Substitutions in a nanobody against flagellin N-methylase

A glutamate on a helix of flagellin N-methylase from Sedimentisphaera stood out in the modelled binding site: it lay against leucines from both CDR1 and CDR3 of the starting nanobody and hydrogen-bonded to the CDR3 backbone. All structures and binding effects described here are computed predictions, not measurements.

Target sequence: MTDKRKVLEEVVKVYASIERRLSSENIPPCRQCGSCCNFARFGHRLYVSTPEIMYFRHYVPAKTELVNGKCPYLKDSKCSVHKYRFAGCRVFNCMMSEELQSEISEFAVKRFREICDKHGLDYQYIDLEQALQSDIH

Starting nanobody: QVQLVESGGGLVQPRGSLRLSCAASGFISDLLLMSWYRQAPGKEREMVSTIYVDYDLTNYSDSVKGRFTISRDNAKNTVYLHMNSLKPEDTAVYYCNALYSGQEPWGQGTQVTVSS

Computed backbone of the complex, before any changes:
Amino acid sequence: MTDKRKVLEEVVKVYASIERRLSSENIPPCRQCGSCCNFARFGHRLYVSTPEIMYFRHYVPAKTELVNGKCPYLKDSKCSVHKYRFAGCRVFNCMMSEELQSEISEFAVKRFREICDKHGLDYQYIDLEQALQSDIH
Amino acid sequence: QVQLVESGGGLVQPRGSLRLSCAASGFISDLLLMSWYRQAPGKEREMVSTIYVDYDLTNYSDSVKGRFTISRDNAKNTVYLHMNSLKPEDTAVYYCNALYSGQEPWGQGTQVTVSS
């Protein structure tokens, strides 16, 4: 019995693990200022994996694209899909050291690859622009 | 800051039932999960049950599977722990906690005592 629901349940468990790690490190909560979502201005790229895209599409099904190099979900300087953020969005925190960001990112990538292996999913790790236009669901 | 308040603890006979409630103050936009933990005298705090807000996914420790049920009432910002077939070893202070946006607030706890 492999189904989409079981994959999404495992994704939310990975997100919970990330958030608990942030709590244990006493990282202040994301201020939702929107600065990191301006990819063109900051030269930043967000990469997302197959399970993350599946989870996101479940709640935000419409395809879209970047708007002037910005995440299309940046509305009035805030993330309009904050609850469904990809792992990278949760890990990128202006109050966090690069070392911690890298550690948590490696954890997340490993867990999402394991989810794909367990459920026979084709693992992809693509940038957000590709993901927003992708048929992964 | 979100505050959690547990209630519903008390003294109960073996094989009895009890319902604990955990009310969260205010609206939690990024709530991922709520959990019940317990701490018996002389023991470390242990997870009892977790409910993830998406899919009503639930998880239970082996010691309570089949006896306890966690549920959530979105309209009341409240999580419940329905405890059935209670045993003296379930005696503990029960704590509610929530996880959202890198925050993990805890309630003050409610005492459950199962007479031997």

Residues are numbered sequentially along each chain, not by an antibody scheme. Substitutions always refer to the binder. Each mutant was made from, and compared with, the best design up to that point, called the reference.

1. The mutant D30L+D54V+L57Y changed CDR1 and CDR2. Binder Asp30 had hydrogen-bonded to target His82, Asp54 had bonded to target Tyr55 and formed a salt bridge with Lys83, and Leu57 had rested on target Glu9 and Lys13. Predicted affinity declined steeply from the reference. No reliable pose emerged; removing both acids while enlarging position 57 may have been too much at once.

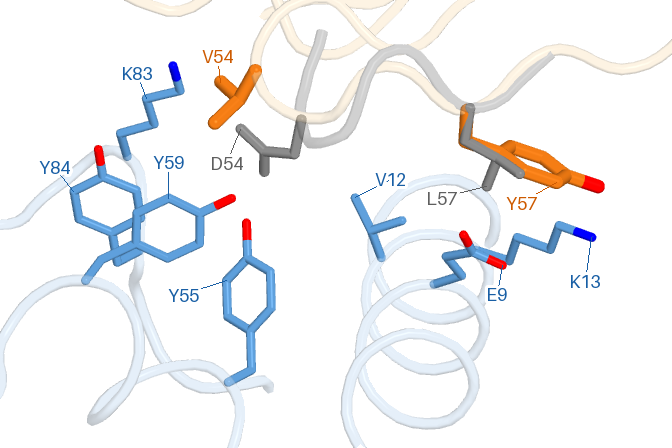
L57Y and D54V on the reference pose near target Glu9, Lys13, Tyr55 and Lys83, with old side chains gray, new ones orange and target residues blue. Dashes in these pictures mark polar contacts in a single prediction; only those that persist from model to model count as bonds in the text.

2. D54S+Y55K replaced that same Asp54 and its neighbour, binder Tyr55, whose ring had lain against target Leu8, Glu9, Tyr55 and Tyr59. Carrying this pair, the binder was predicted to bind far worse than the reference. Its placement became uncertain, perhaps because lysine put a charge into a largely hydrophobic patch.

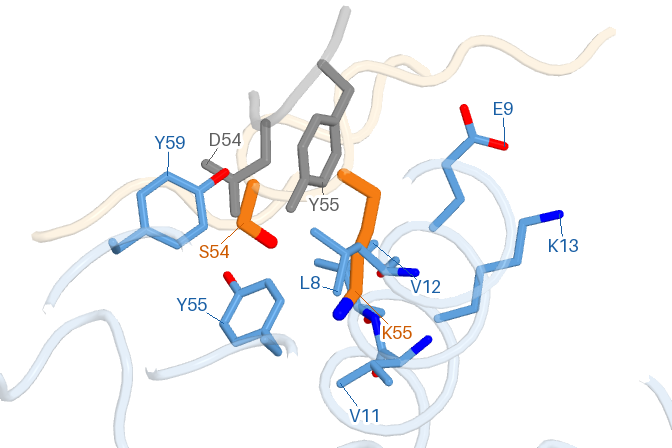
Y55K and D54S on the reference pose, near target Leu8, Val12, Tyr55 and Tyr59.

3. The binder was altered by L32M+Y55M. Its Leu32 had sat on target Tyr15, Ala16 and Glu19, while its Tyr55, besides packing, had hydrogen-bonded to target Tyr59 and, through the backbone, to Arg5. Its predicted grip tightened, and this mutant became the reference. Met32 kept leucine's partners. Met55 gave up the target tyrosines but kept the backbone bond and packed on Arg5, Leu8, Glu9 and Val12. A slimmer side chain may have fitted that helix better, though neither substitution was tested alone.

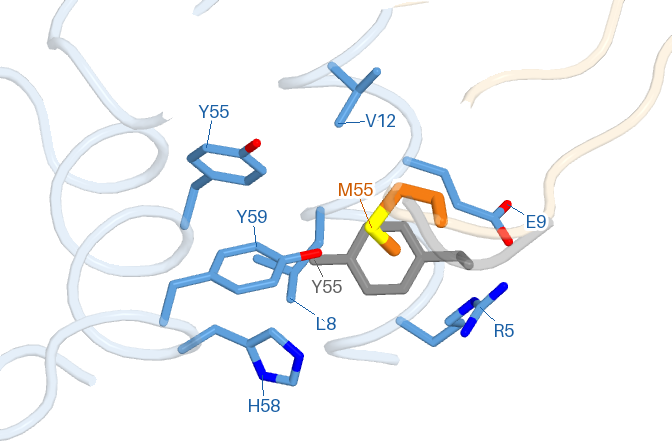
Y55M among target Arg5, Leu8, Glu9, Val12 and Tyr59.

4. In D30Y+L31D+M55W, the binder gave up Asp30, which contacted target His82 and Lys83; Leu31, which grazed Lys83; and Met55, which lay along the Leu8 helix. The predicted effect on affinity was severely detrimental. No dependable complex was obtained. Tryptophan may have been too bulky at 55, but the CDR1 changes could equally have been responsible.

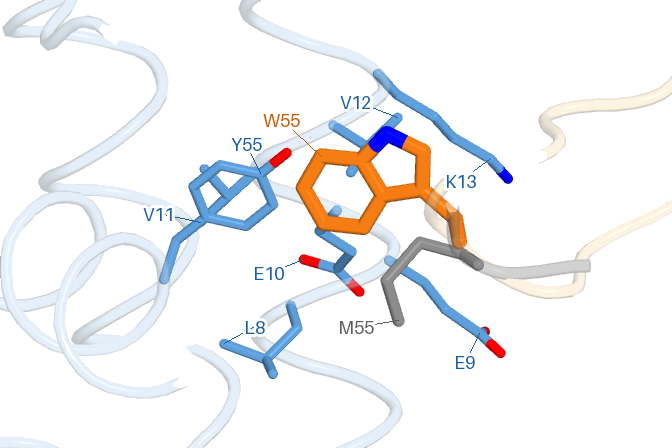
M55W on the reference pose, beside target Leu8, Glu9, Val12 and Tyr55.

5. L99W+G102T changed CDR3, where Leu99 had nestled against target Ala16, Glu19 and Arg20, and the Gly102 backbone had bonded to Glu19. Probably, these substitutions left the binder holding the target much less tightly, as modelled. The pose was unresolved. Both added bulk close to the helix, and threonine cannot adopt all of glycine's backbone angles.

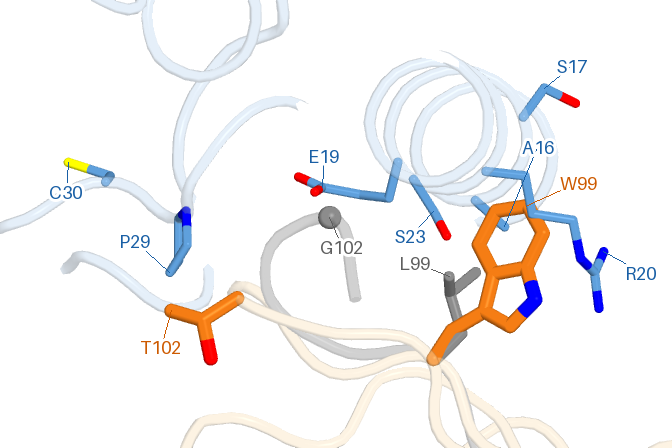
L99W and G102T on the reference pose, near target Ala16, Glu19, Arg20 and Pro29.

6. V53I+L99Y enlarged binder Val53, which only brushed target Lys83, and put a ring in place of Leu99, over target Ala16. Judged against the reference, this mutant's predicted hold was far looser. Its contacts could not be read reliably; a rigid ring may have matched the surface less well than leucine.

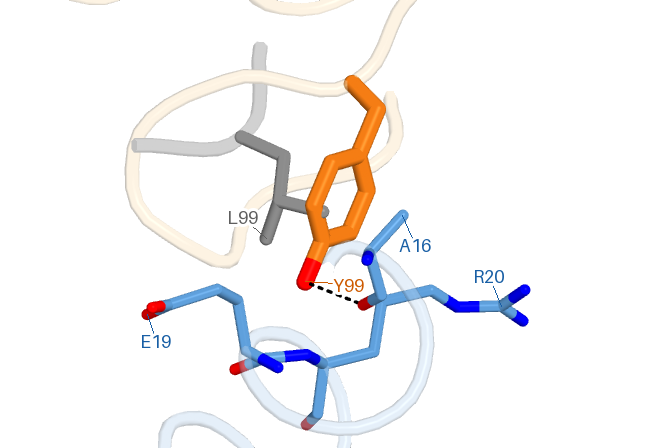
L99Y with target Ala16, Glu19 and Arg20.

7. Y52F+L57F placed phenylalanines in CDR2, where Tyr52 had leaned on target Val12 and Lys13, and Leu57 on Glu9 and Lys13. Computed affinity fell far below the reference's, and no convincing pose remained. Tyr52 had shown no hydrogen bond to the target, so its earlier contacts gave no reason to expect a cost from losing the hydroxyl.

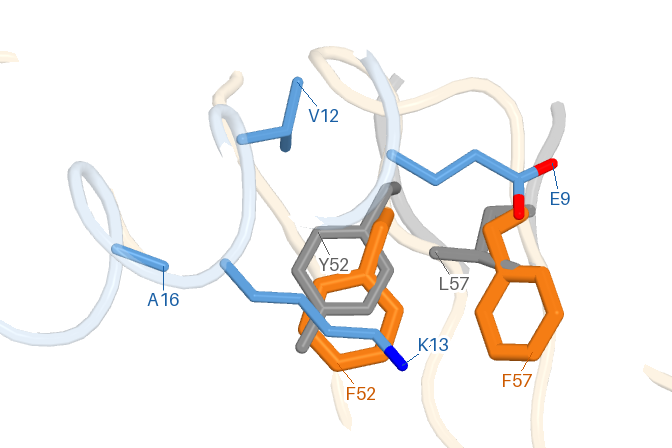
Y52F and L57F on the reference pose, facing target Glu9, Val12, Lys13 and Ala16.

8. S29T+D54V+S101Q touched all three CDRs. Binder Ser29 had lacked a steady contact, Asp54 had paired with target Lys83, and Ser101 had skimmed target Glu19, Pro29 and His82. With these substitutions, the binder was predicted to bind better, and it became the reference. Val54 packed on target Tyr59 and Tyr84, the Thr29 backbone bonded to Lys83, and Gln101 reached His82, while binder Asp30 lost its bond to His82 and its packing on Lys83. Together, the new contacts apparently outweighed these losses and the missing salt bridge. D54V had also been in mutant 1, so it alone was unlikely to explain that decline.

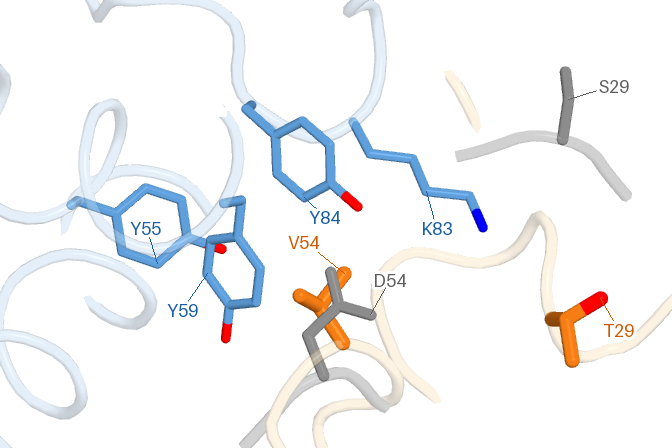
D54V and S29T with target Tyr55, Tyr59, Lys83 and Tyr84.

9. The binder next received D30E+Y52F, at an aspartate now only grazing target Lys83 and the tyrosine covering target Val12 and Lys13. Its modelled grip loosened greatly, with no trustworthy pose. The earlier contacts did not explain such a response to conservative changes, although Y52F, shared with mutant 7, came under suspicion.

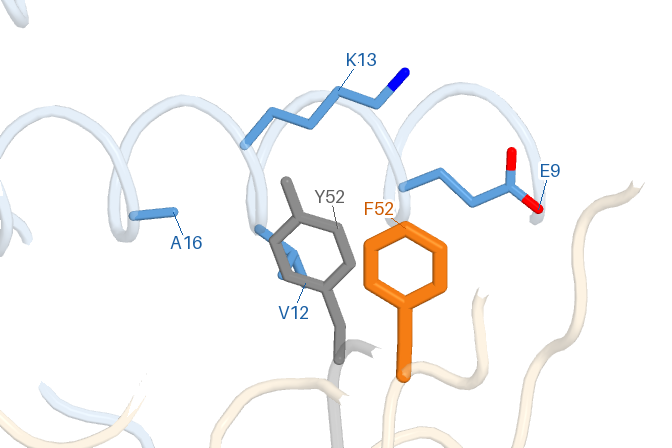
Y52F near target Glu9, Val12, Lys13 and Ala16.

10. D30S+L57I+G102A replaced binder Asp30 at the edge of target Lys83, Leu57 on target Glu9, and Gly102, backbone-bonded to target Glu19. The expected effect on affinity was strongly detrimental. The model settled on no clear arrangement. Any side chain at 102 might have strained the loop, and isoleucine branches closer to the backbone than leucine.

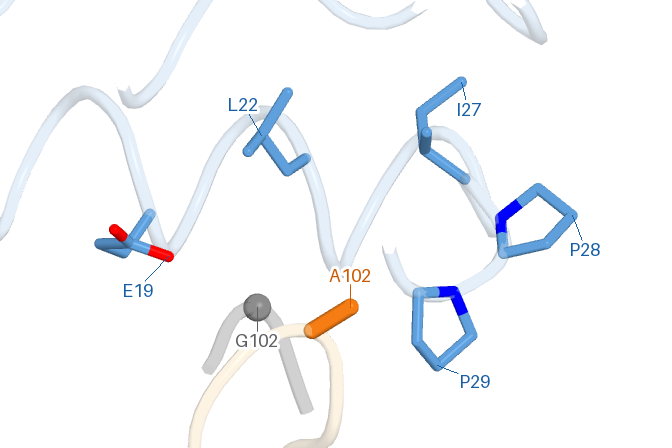
G102A on the reference pose, near target Glu19, Leu22, Ile27 and Pro29.

11. M32L+Y52W+N59R restored leucine over target Tyr15, Ala16 and Glu19, enlarged binder Tyr52 on target Val12 and Lys13, and replaced binder Asn59, at the fringe of Lys13. By prediction, this left the binder attached much less tightly, without a reliable pose. Leu32 had been accommodated before, so the larger ring or a positive charge near Lys13 seemed likelier causes.

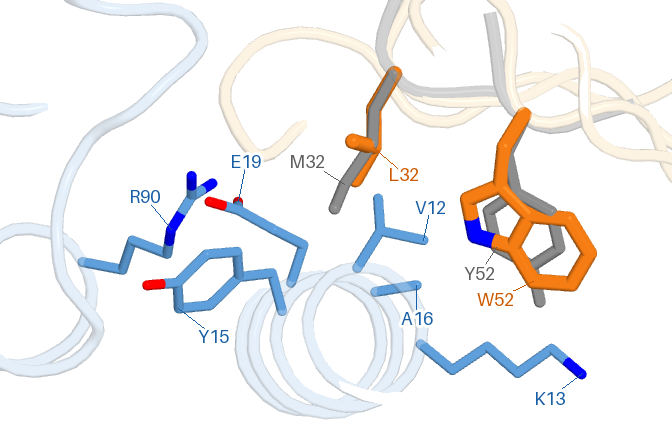
M32L and Y52W on the reference pose, by target Val12, Lys13, Tyr15 and Glu19.

12. N59A+L99S shortened binder Asn59, in faint contact with target Lys13, and Leu99, seated on target Ala16, Glu19 and Arg20. Compared with the reference, the computed hold was much weaker, and the placement doubtful. Since Asn59 had contributed so little contact, losing leucine's nonpolar surface was the more plausible cause.

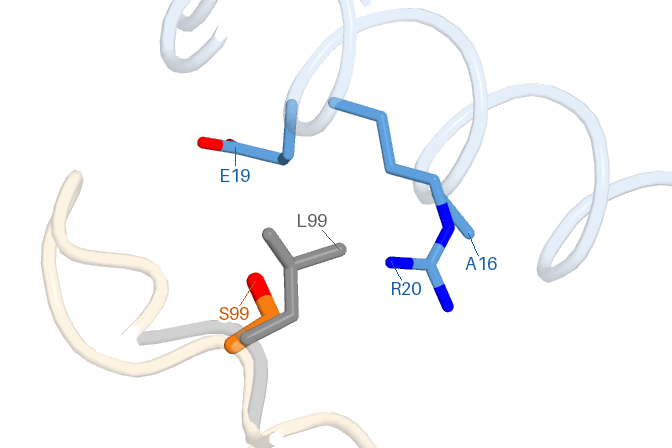
L99S on the reference pose, opposite target Ala16, Glu19 and Arg20.

13. L57Y+L99F+E104N exchanged the binder leucines on target Glu9 and Ala16 for rings and removed Glu104, the salt-bridge partner of target Arg20. Predicted affinity dropped sharply from the reference, and no pose could be trusted. Phenylalanine kept position 99 nonpolar, so shape may also have mattered there, though the other substitutions clouded that reading.

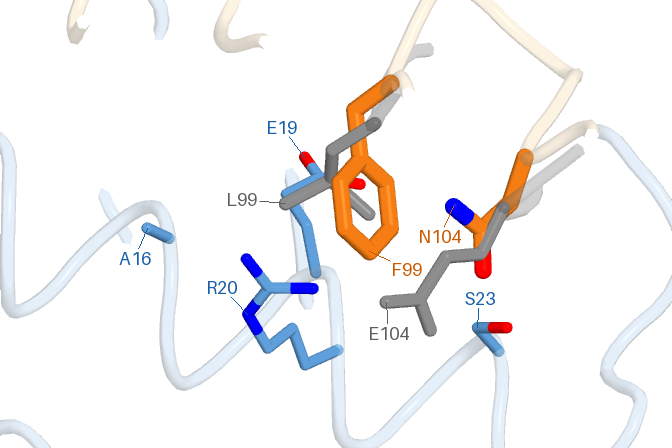
L99F and E104N on the reference pose, near target Ala16, Glu19, Arg20 and Ser23.

14. M55F+N59Y+L99N replaced binder Met55, which packed on target Arg5, Leu8, Glu9, Val12 and Tyr55, along with Asn59 near target Lys13 and Leu99 over target Ala16. Carrying these, the binder was expected to bind far worse. Its position was undefined. A ring at 55 had been tolerated at the start, which pointed somewhat more toward the polar residue at 99.

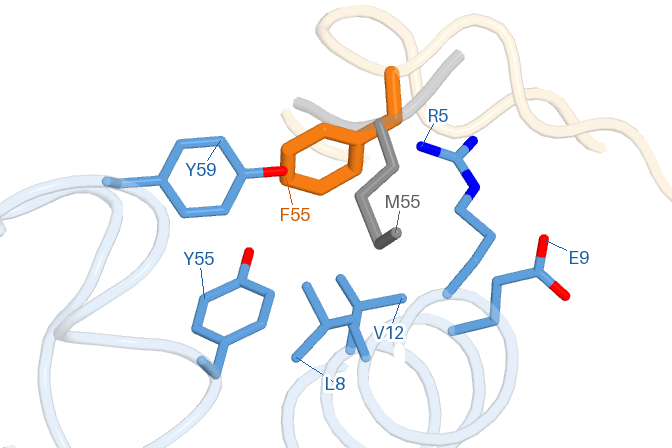
M55F on the reference pose, among target Arg5, Leu8, Val12, Tyr55 and Tyr59.

15. M32L+M55V+E104Q altered binder Met32 on target Tyr15, Ala16 and Glu19, Met55 on the Leu8 helix, and Glu104, still paired with target Arg20. The predicted grip tightened, making this mutant the reference. Leu32 retained the same partners, and Val55 kept the backbone bond to Arg5 while packing on target Leu8, Val12 and Tyr55. Gln104 traded the salt bridge for packing and a hydrogen bond with target Ser23, and binder Gln101 gained a bond to His82. Compact packing and neutral hydrogen bonds may have shared the credit.

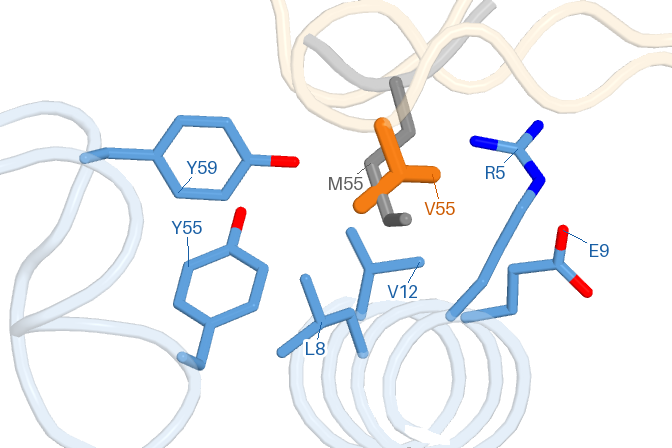
M55V with target Arg5, Leu8, Val12 and Tyr55.

16. V54M+L57Q+G102Y replaced binder Val54 on target Tyr59 and Tyr84, Leu57 on target Glu9, and Gly102, whose backbone bonded to target Glu19 and Ser23. The computed effect on affinity was heavily detrimental. Yet Met54 kept valine's contacts, Gln57 added a bond to Lys13, and Tyr102 spread over target Glu19, Leu22, Ile27, Pro28 and Pro29 and bonded to the Arg90 backbone. These richer contacts did not explain the result; strain from replacing glycine was one possibility.

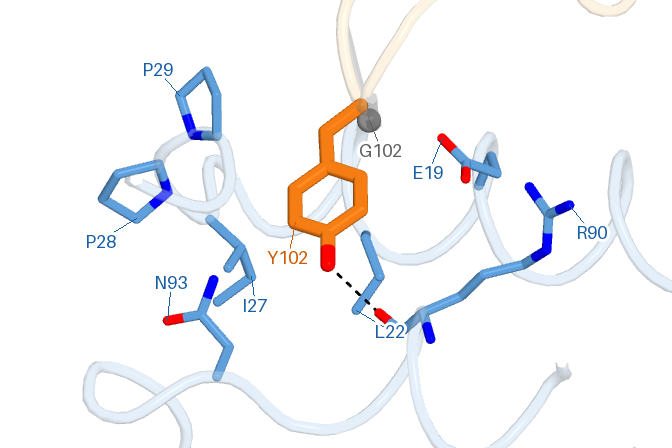
G102Y among target Glu19, Leu22, Ile27, Pro28, Pro29 and Arg90.

17. L32F+N59E+Q104N changed binder Leu32 on target Tyr15, Ala16 and Glu19, Asn59 just within reach of target Lys13, and Gln104, bonded to target Ser23. The model suggested that this left the binder holding less tightly. Glu59 formed a salt bridge with Lys13, but Phe32 exchanged Glu19 for Val12, and the shorter Asn104 scarcely reached Ser23. Binder Val55 lost Arg5 and Leu8 while gaining target Tyr59, and Gln101 lost its bond to His82. A slight shift of the whole binder may have cost more than the new charge pair returned.

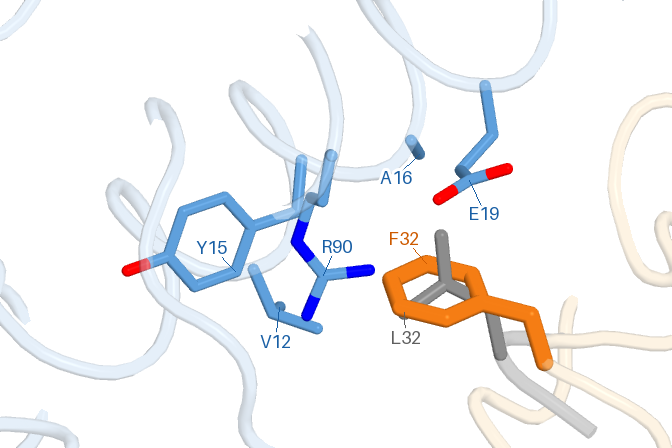
L32F near target Val12, Tyr15, Ala16 and Glu19.

18. V55I+L99Q lengthened binder Val55, packed on target Leu8, Val12 and Tyr55, and replaced Leu99 on target Ala16, Glu19 and Arg20. Against the reference, the predicted hold was far looser, and no credible pose was found. Position 55 had accepted both valine and methionine, making the loss of Leu99 the stronger suspect.

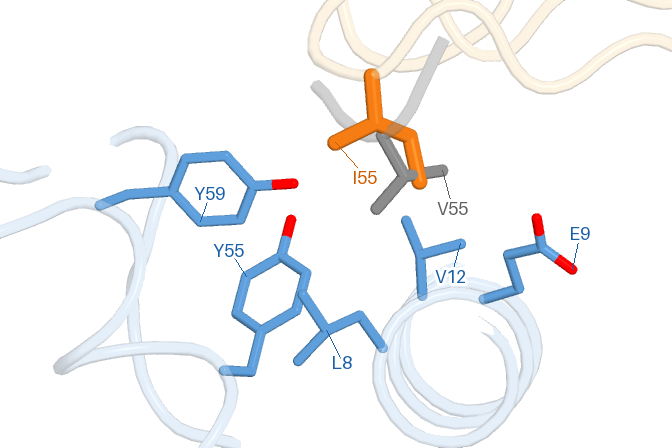
V55I on the reference pose, near target Leu8, Val12, Tyr55 and Tyr59.

The best design was mutant 15, which differed from the start by S29T+D54V+Y55V+S101Q+E104Q. It was predicted to bind far better than the starting nanobody, with a confidently modelled interface.

Final nanobody: QVQLVESGGGLVQPRGSLRLSCAASGFITDLLLMSWYRQAPGKEREMVSTIYVVVDLTNYSDSVKGRFTISRDNAKNTVYLHMNSLKPEDTAVYYCNALYQGQQPWGQGTQVTVSS

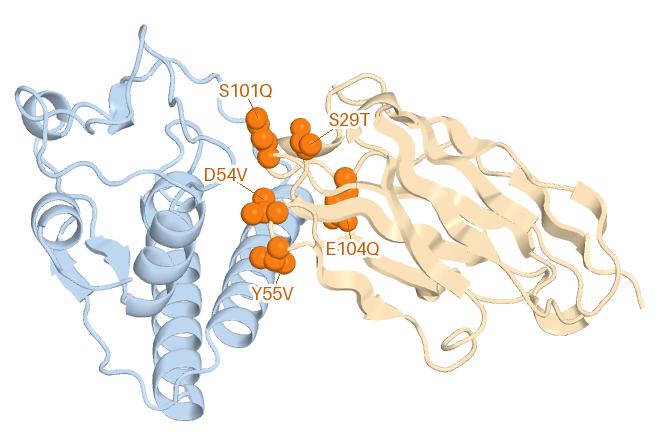
The final complex, with the target pale blue, the binder pale orange and side chains that differ from the start as orange spheres.

For this target, the predictions favored modest nonpolar side chains against the helices: leucine or methionine at binder position 32 over target Tyr15 and Ala16, valine at 54 against target Tyr59 and Tyr84, and valine or methionine at 55 against target Leu8 and Val12. At the rim they favored neutral polar residues, with binder Thr29, Gln101 and Gln104 meeting target Lys83, His82 and Ser23, respectively.

They also favored keeping binder Leu99 over target Ala16, Glu19 and Arg20, Tyr52 on Val12 and Lys13, Leu57 on Glu9, and Gly102, whose backbone bonded to Glu19 and Ser23. Every mutant that altered one of these, or binder Asp30, fared far worse, although always with other substitutions present. The predictions argued against adding large rings and against pursuing salt bridges or extra contacts for their own sake: the best design had given up both of its original salt bridges.